User: The target is a bacterial four helix bundle protein: MTNSVIVNKSFNFALDIIRTYHFIRCKKREFILSKQLLRAGTSIRANVREDFGGEFRKDFGHKMNIALKEANETEYWIELLIASSYLEDEVANEMLNKCKELCKILNSIVRKVRETQEVQDA

The starting binder is a nanobody, numbered sequentially along its chain: QLQLVESGGGLVQAGGSLRLSCTASGSVSQMGWFRQGPGKEREFVAYIIDELGPLYYADSVKGRFTISRDNAKNTLYLQMNSLKSEDTAVYYCAAFRRSNPPMLVWGKGTRVTVSS

Where do they meet?

Model: The structures and binding outcomes here are all computer predictions, not measurements. The nanobody covers a largely hydrophobic, helical surface. Binder F44 and Y56 share the patch around target I32, L33 and Q36, and F44 makes a backbone hydrogen bond to target Y86. Binder residues including Y47, F96, P102 and L104 lie along the target helix face from Y76 to S84.

User: Binder Q30 only grazes target Y76. Evaluate Q30->P: better binder, worse binder, or equivalent?

Model: A worse binder, by prediction. The mutant has no reliable pose. Proline restricts the backbone and may bend this first binding loop unfavorably.

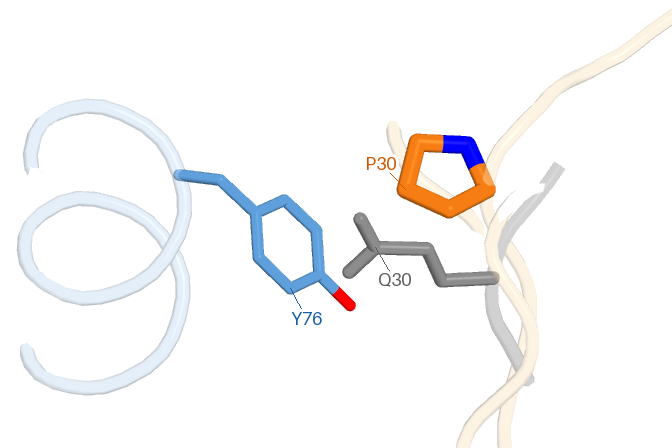
Q30->P beside target Y76, with the old side chain gray, the new one orange and target residues blue. Each close-up shows one of several predicted models, with close polar atoms joined by dashes; the text goes by what most predictions agree on, which may be fewer bonds.

User: Binder P102 rests on target Y76. Does P102->S outperform the parent, meaning the best design so far?

Model: No, it is predicted to underperform badly, and its placement is uncertain. Serine probably gives up both the ring's nonpolar contact and its stiffening of the third binding loop.

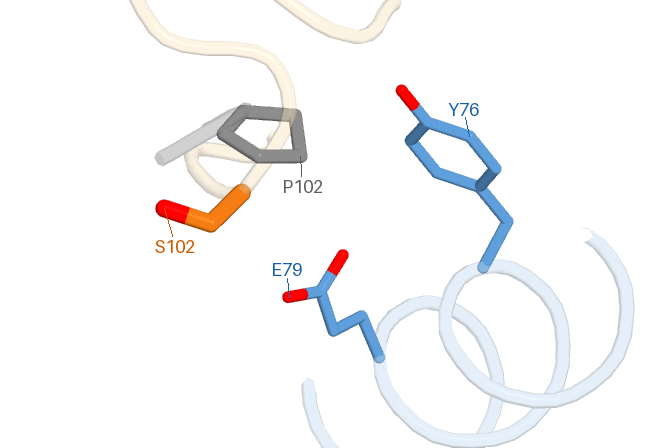
P102->S laid onto the parent's pose, near target Y76 and E79.

User: Binder Y56 lies against target I32, Q36 and W77. Should Y56->L be avoided?

Model: Yes, predicted binding drops. No dependable pose emerges, but leucine, though hydrophobic, may lack the breadth to span those three residues.

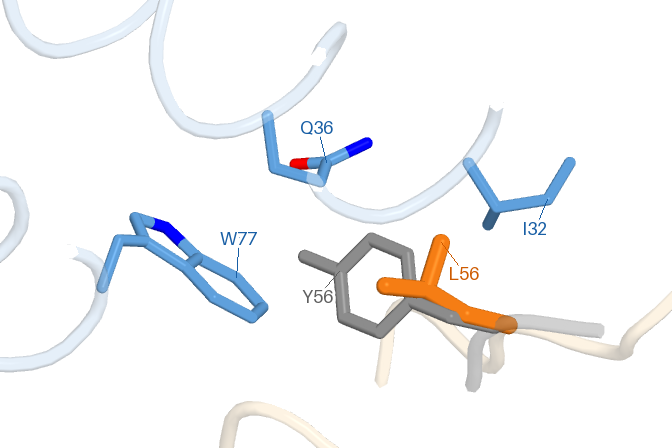
Y56->L with target I32, Q36 and W77.

User: Binder P54 has no lasting target contact. Is P54->F better, worse or equivalent?

Model: Much worse in the prediction, with no settled pose. Contacts don't explain this; the proline may help shape the second binding loop.

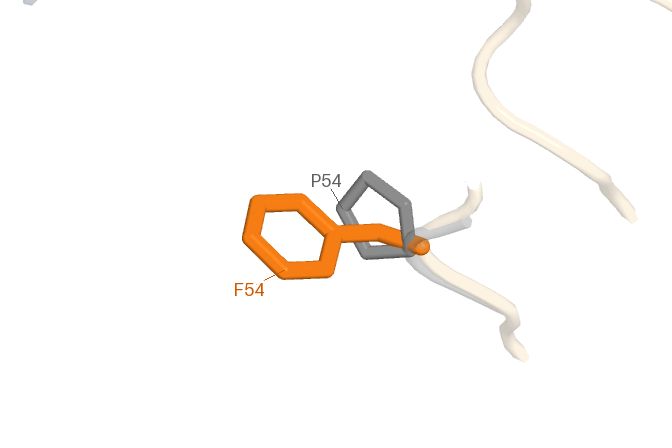
P54->F laid onto the parent's pose, with no target residue close enough to draw.

User: Binder V28, in the first loop, also lacks a steady contact. Does V28->S outperform the parent?

Model: Yes, by a wide predicted margin, and it becomes the parent. S28 makes no steady contact either, but the interface shifts. Binder Y47 gains a hydrogen bond to target Y76, binder I49 meets that same tyrosine, and binder F96 reaches target A83. Binder Y47, P102 and W106 leave target W77, Y76 and S84, respectively. The effect looks indirect: a small polar residue may let the loop settle differently.

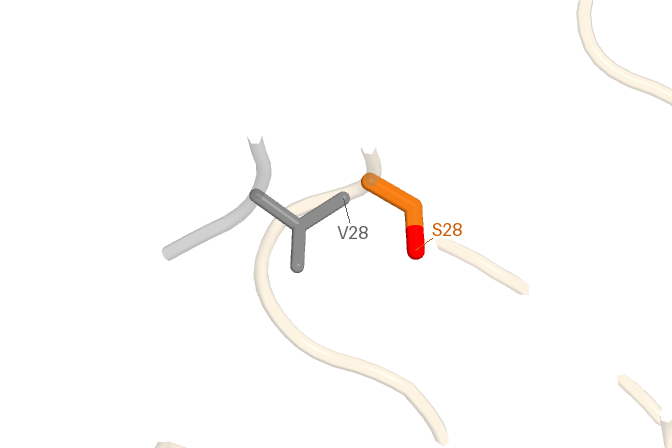
V28->S, with no target residue close enough to draw.

User: In this parent, binder F96 sits against target Y76, E79, L80 and A83. Should F96->K be avoided?

Model: Yes, modelled binding falls steeply, and the pose is uncertain. Lysine could in principle pair with target E79, but it probably puts a charge where a broad nonpolar ring fits.

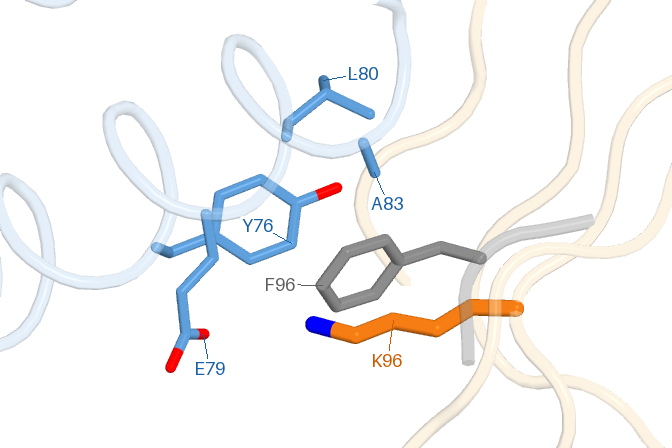
F96->K laid onto the parent's pose, with target Y76, E79, L80 and A83.

User: Binder R98 forms salt bridges with target E75 and E79. Evaluate R98->S.

Model: A far worse binder, as computed, with no trustworthy pose. Serine is short and neutral, so it presumably leaves both glutamates without their partner.

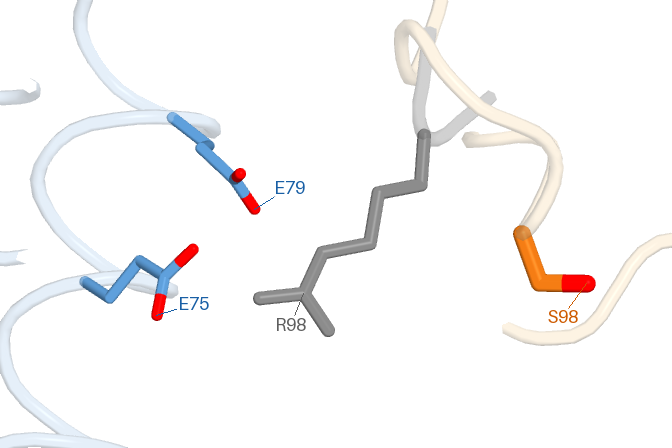
R98->S laid onto the parent's pose, with target E75 and E79.

User: Does Y56->V, replacing the ring that spans target I32, Q36 and W77, outperform the parent?

Model: No, it is predicted to fall far short. Of those three, valine keeps only W77. Binder I49 and D59 pick up target W77 and I32, respectively, but binder F44 stops packing against target Y86, and binder Y47 and F96 lose their hydrogen bond and packing with target Y76. The smaller side chain seems to unsettle the wider interface.

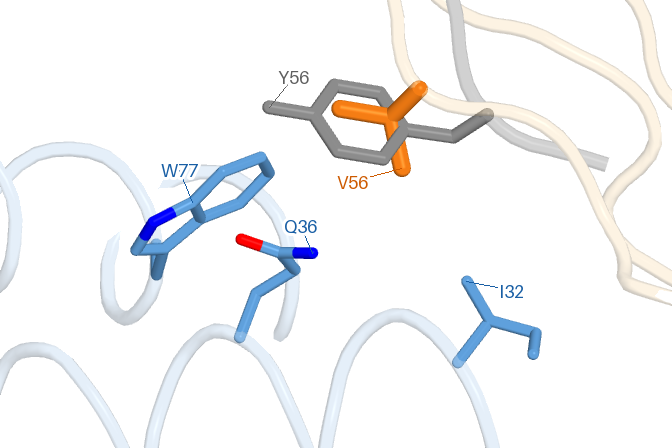
Y56->V with target I32, Q36 and W77.

User: Binder L104 covers target A83 and S84. Should L104->P be avoided?

Model: Yes, expected binding drops sharply, with no clear placement. Proline has less reach and no backbone amide hydrogen, so both packing and loop shape may suffer.

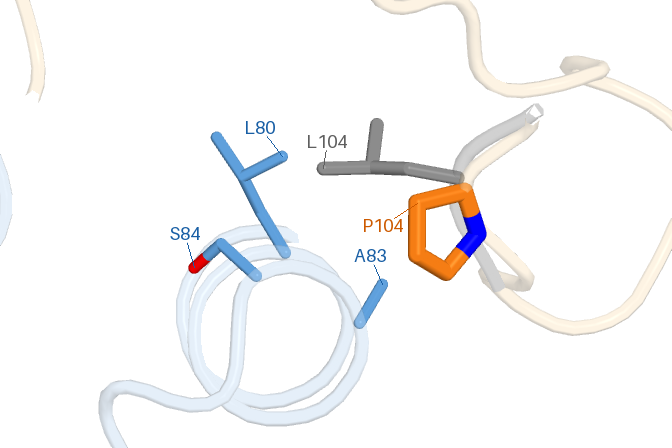
L104->P laid onto the parent's pose, with target L80, A83 and S84.

User: R98->K keeps the positive charge facing target E75 and E79. Better, worse or equivalent?

Model: Far worse, the prediction says, and no firm pose results. Charge alone appears insufficient. Arginine's longer reach and forked tip, which offers several hydrogen bonds, may be what suits these glutamates.

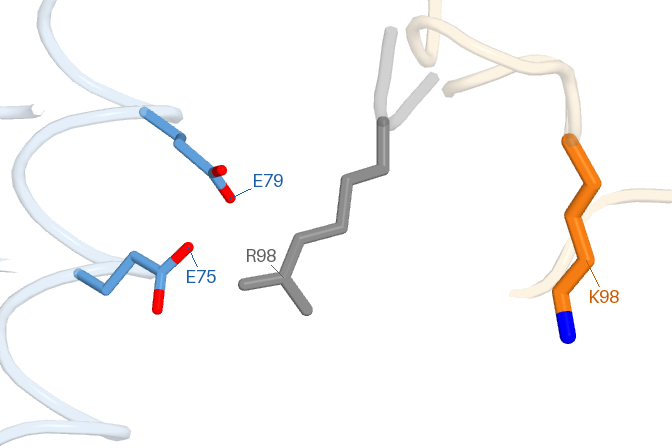
R98->K laid onto the parent's pose, with target E75 and E79.

User: F96->I exchanges the ring on target Y76, E79, L80 and A83 for a branched hydrophobic group. Does it outperform the parent?

Model: No, its computed binding is much poorer. The pose is unreliable, but isoleucine probably cannot reproduce the flat surface that phenylalanine lays across the helix.

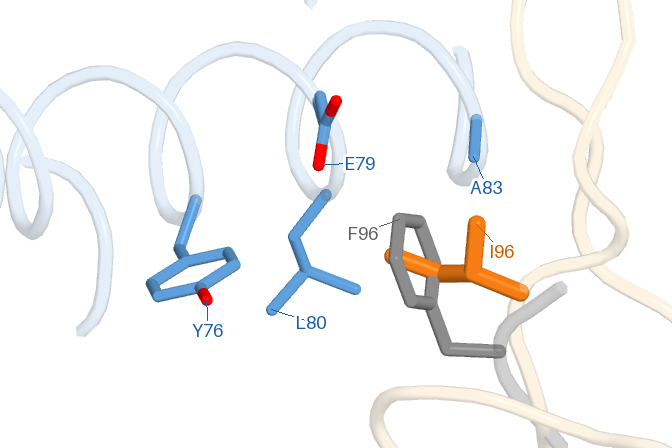
F96->I with target Y76, E79, L80 and A83.

User: Should L104->Y, at the contact with target A83 and S84, be avoided?

Model: Yes, predicted binding declines heavily, without a convincing pose. These small target residues allow a close approach, which may leave too little room for tyrosine.

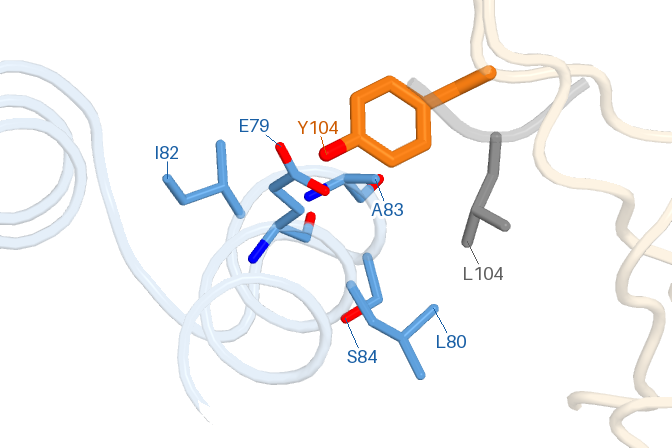
L104->Y laid onto the parent's pose, with target E79, L80, I82, A83 and S84.

User: Binder P102 now lies on target E79 and I82. Evaluate P102->K.

Model: A much worse binder, as modelled. Lysine loses both contacts and merely brushes target L96, while binder I49 gains target W77. No salt bridge from the lysine to target E79 appears. As with serine, losing the compact, rigid ring is the likely cost.

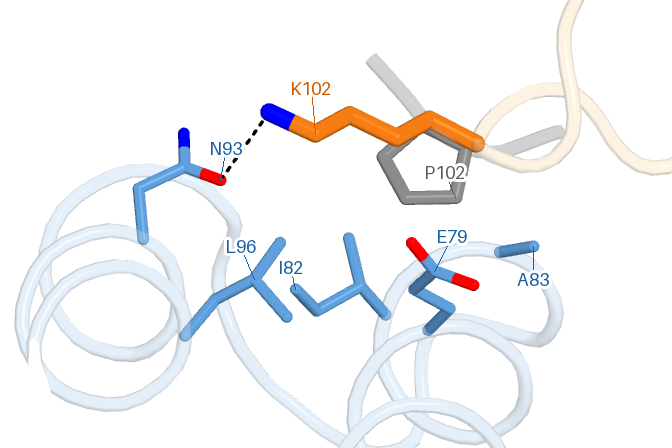
P102->K with target E79, I82, A83, N93 and L96.

User: Y56->N puts an amide where the ring meets target I32, Q36 and W77. Does this mutant outperform the parent?

Model: No, it is expected to underperform greatly, and its position is unresolved. Asparagine is probably too short and polar for this patch. Together with leucine and valine, it points to a need for the large aromatic ring.

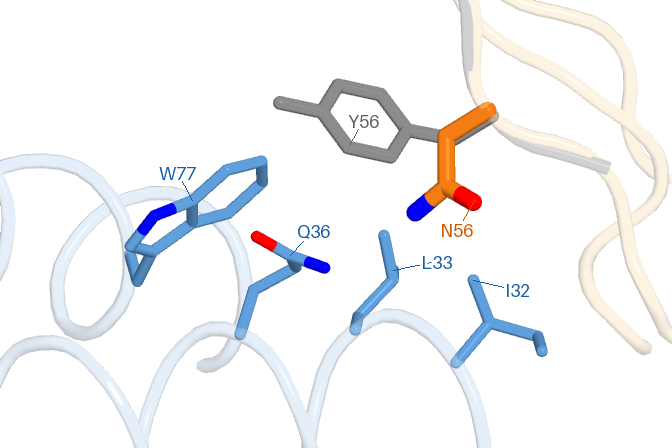
Y56->N laid onto the parent's pose, with target I32, L33, Q36 and W77.

User: Should F96->S, at the contact with target Y76, E79, L80 and A83, be avoided?

Model: Yes, computed binding plunges, with no dependable pose. Serine likely leaves a gap at the center of the interface. Charged, aliphatic and small polar replacements all trail phenylalanine.

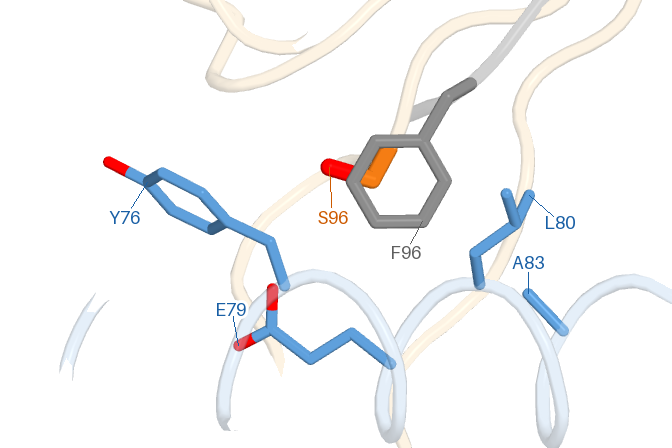
F96->S with target Y76, E79, L80 and A83.

User: Binder Y47 hydrogen bonds to target Y76 and leans on target L80. Is Y47->H better, worse or equivalent?

Model: Far worse, by prediction. Yet histidine keeps both interactions and adds target W77, so the contacts don't explain the loss. Its smaller, more polar ring may shield this hydrophobic surface less well.

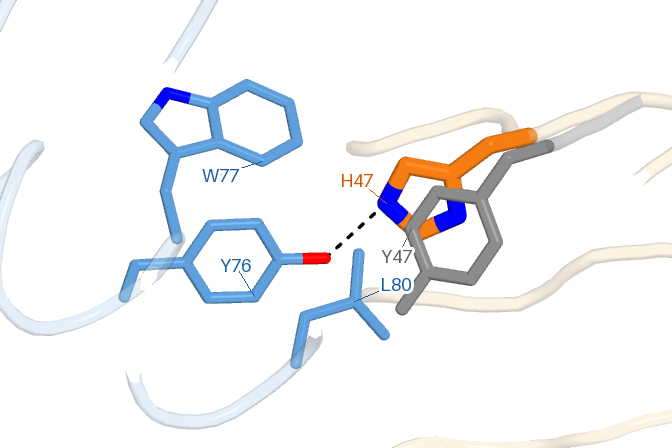
Y47->H with target Y76, W77 and L80.

User: Does Y47->W, at that same contact with target Y76 and L80, outperform the parent?

Model: Yes, it is predicted to bind better, and it becomes the parent, with S28 retained. Tryptophan also hydrogen bonds to target Y76 and rests on target L80. With the partners unchanged, the gain may come from the larger ring covering them more fully.

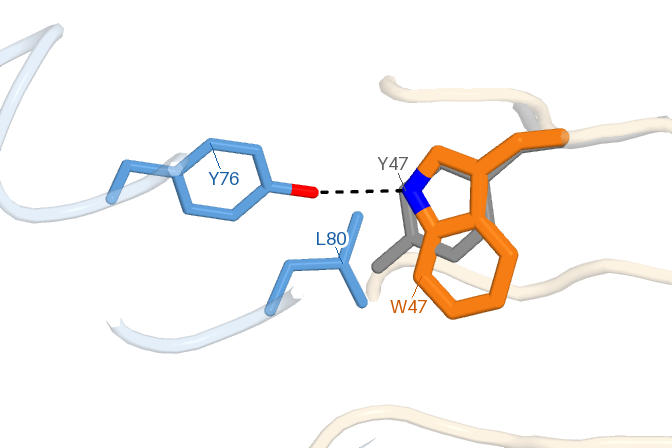
Y47->W with target Y76 and L80.

User: Binder W47 now holds target Y76 and L80. Should W47->V be avoided?

Model: Yes, modelled binding drops a long way. Valine makes no steady target contact, and binder F96 loses target L80, although binder I49 gains target W77. Valine's side chain cannot hydrogen bond and seems too short to reach the helix.

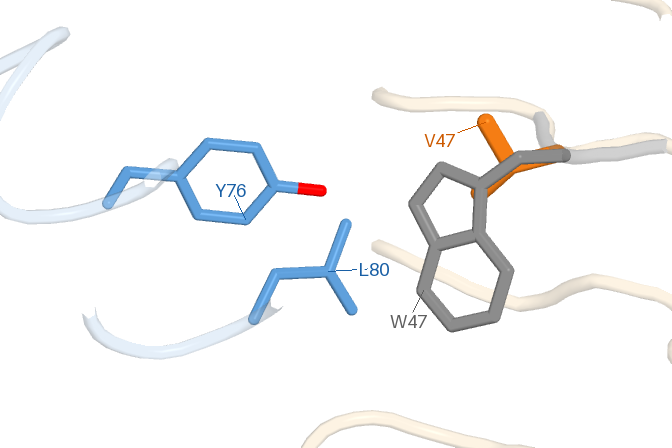
W47->V with target Y76 and L80.

User: In this parent, binder R98 forms a salt bridge with target E79 alone. Evaluate R98->Y.

Model: A far worse binder in the prediction. Tyrosine lies against target E79 without the salt bridge, and binder F44 no longer packs against target Y86. Taken with serine and lysine, this suggests the position needs both arginine's charge and its shape.

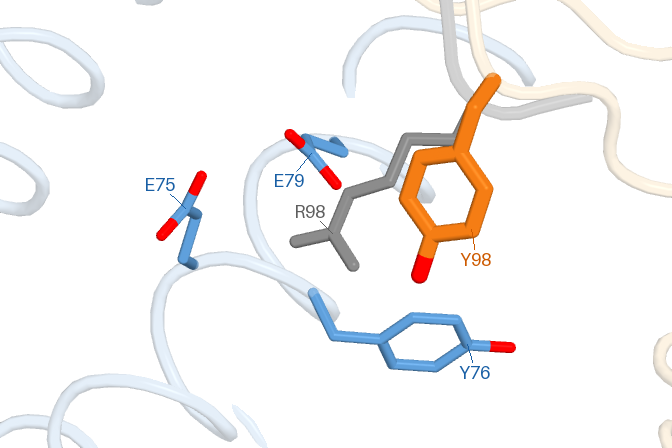
R98->Y with target E75, Y76 and E79.

User: Which design is best overall?

Model: The one carrying V28->S + Y47->W: QLQLVESGGGLVQAGGSLRLSCTASGSSSQMGWFRQGPGKEREFVAWIIDELGPLYYADSVKGRFTISRDNAKNTLYLQMNSLKSEDTAVYYCAAFRRSNPPMLVWGKGTRVTVSS

It is predicted to bind far better than the start, with moderate confidence in the modelled interface.

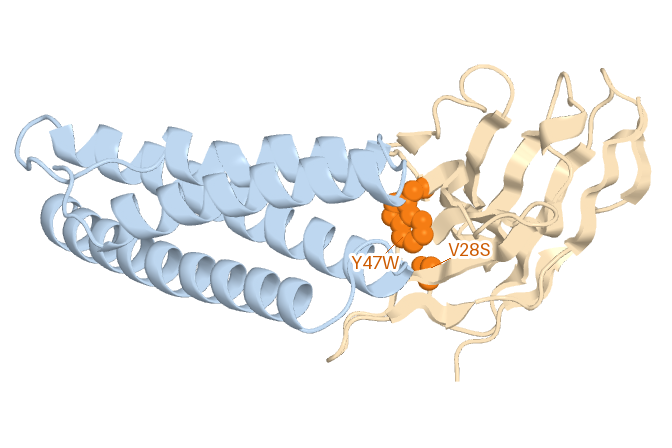
The whole final complex, with the target pale blue, the binder pale orange, and the side chains from V28->S + Y47->W as orange spheres.

User: What does this target want from a binder?

Model: The predictions favor broad aromatic side chains across its helices. Binder F96 covers target Y76, E79, L80 and A83, while binder Y56 spans target I32, Q36 and W77. At binder position 47, against target Y76 and L80, a large ring that can hydrogen bond does best: tryptophan leads tyrosine, with histidine and valine far behind.

Around that core, they favor arginine at binder 98 to pair with target E79, proline at binder 102 against target E79 and I82, and leucine at binder 104 over target A83 and S84. Binder F44 contacts target I32, L33 and Y86, binder F34 meets target S84, and binder I49 meets target Y76, though no mutant tests these three.

Loop shape seems to matter too. In the binder, serine is preferred to valine at 28 and proline to phenylalanine at 54, although neither preferred residue steadily touches the target. Binder Q30, which ends up against target Y76, is preferred to proline.

The predictions argue against shrinking the aromatic core, replacing the binder's prolines at 54 and 102, or putting proline or tyrosine at 104. Even swaps that preserve charge or hydrophobicity, such as R98->K and F96->I, are strongly disfavored, so shape appears to count alongside chemical class.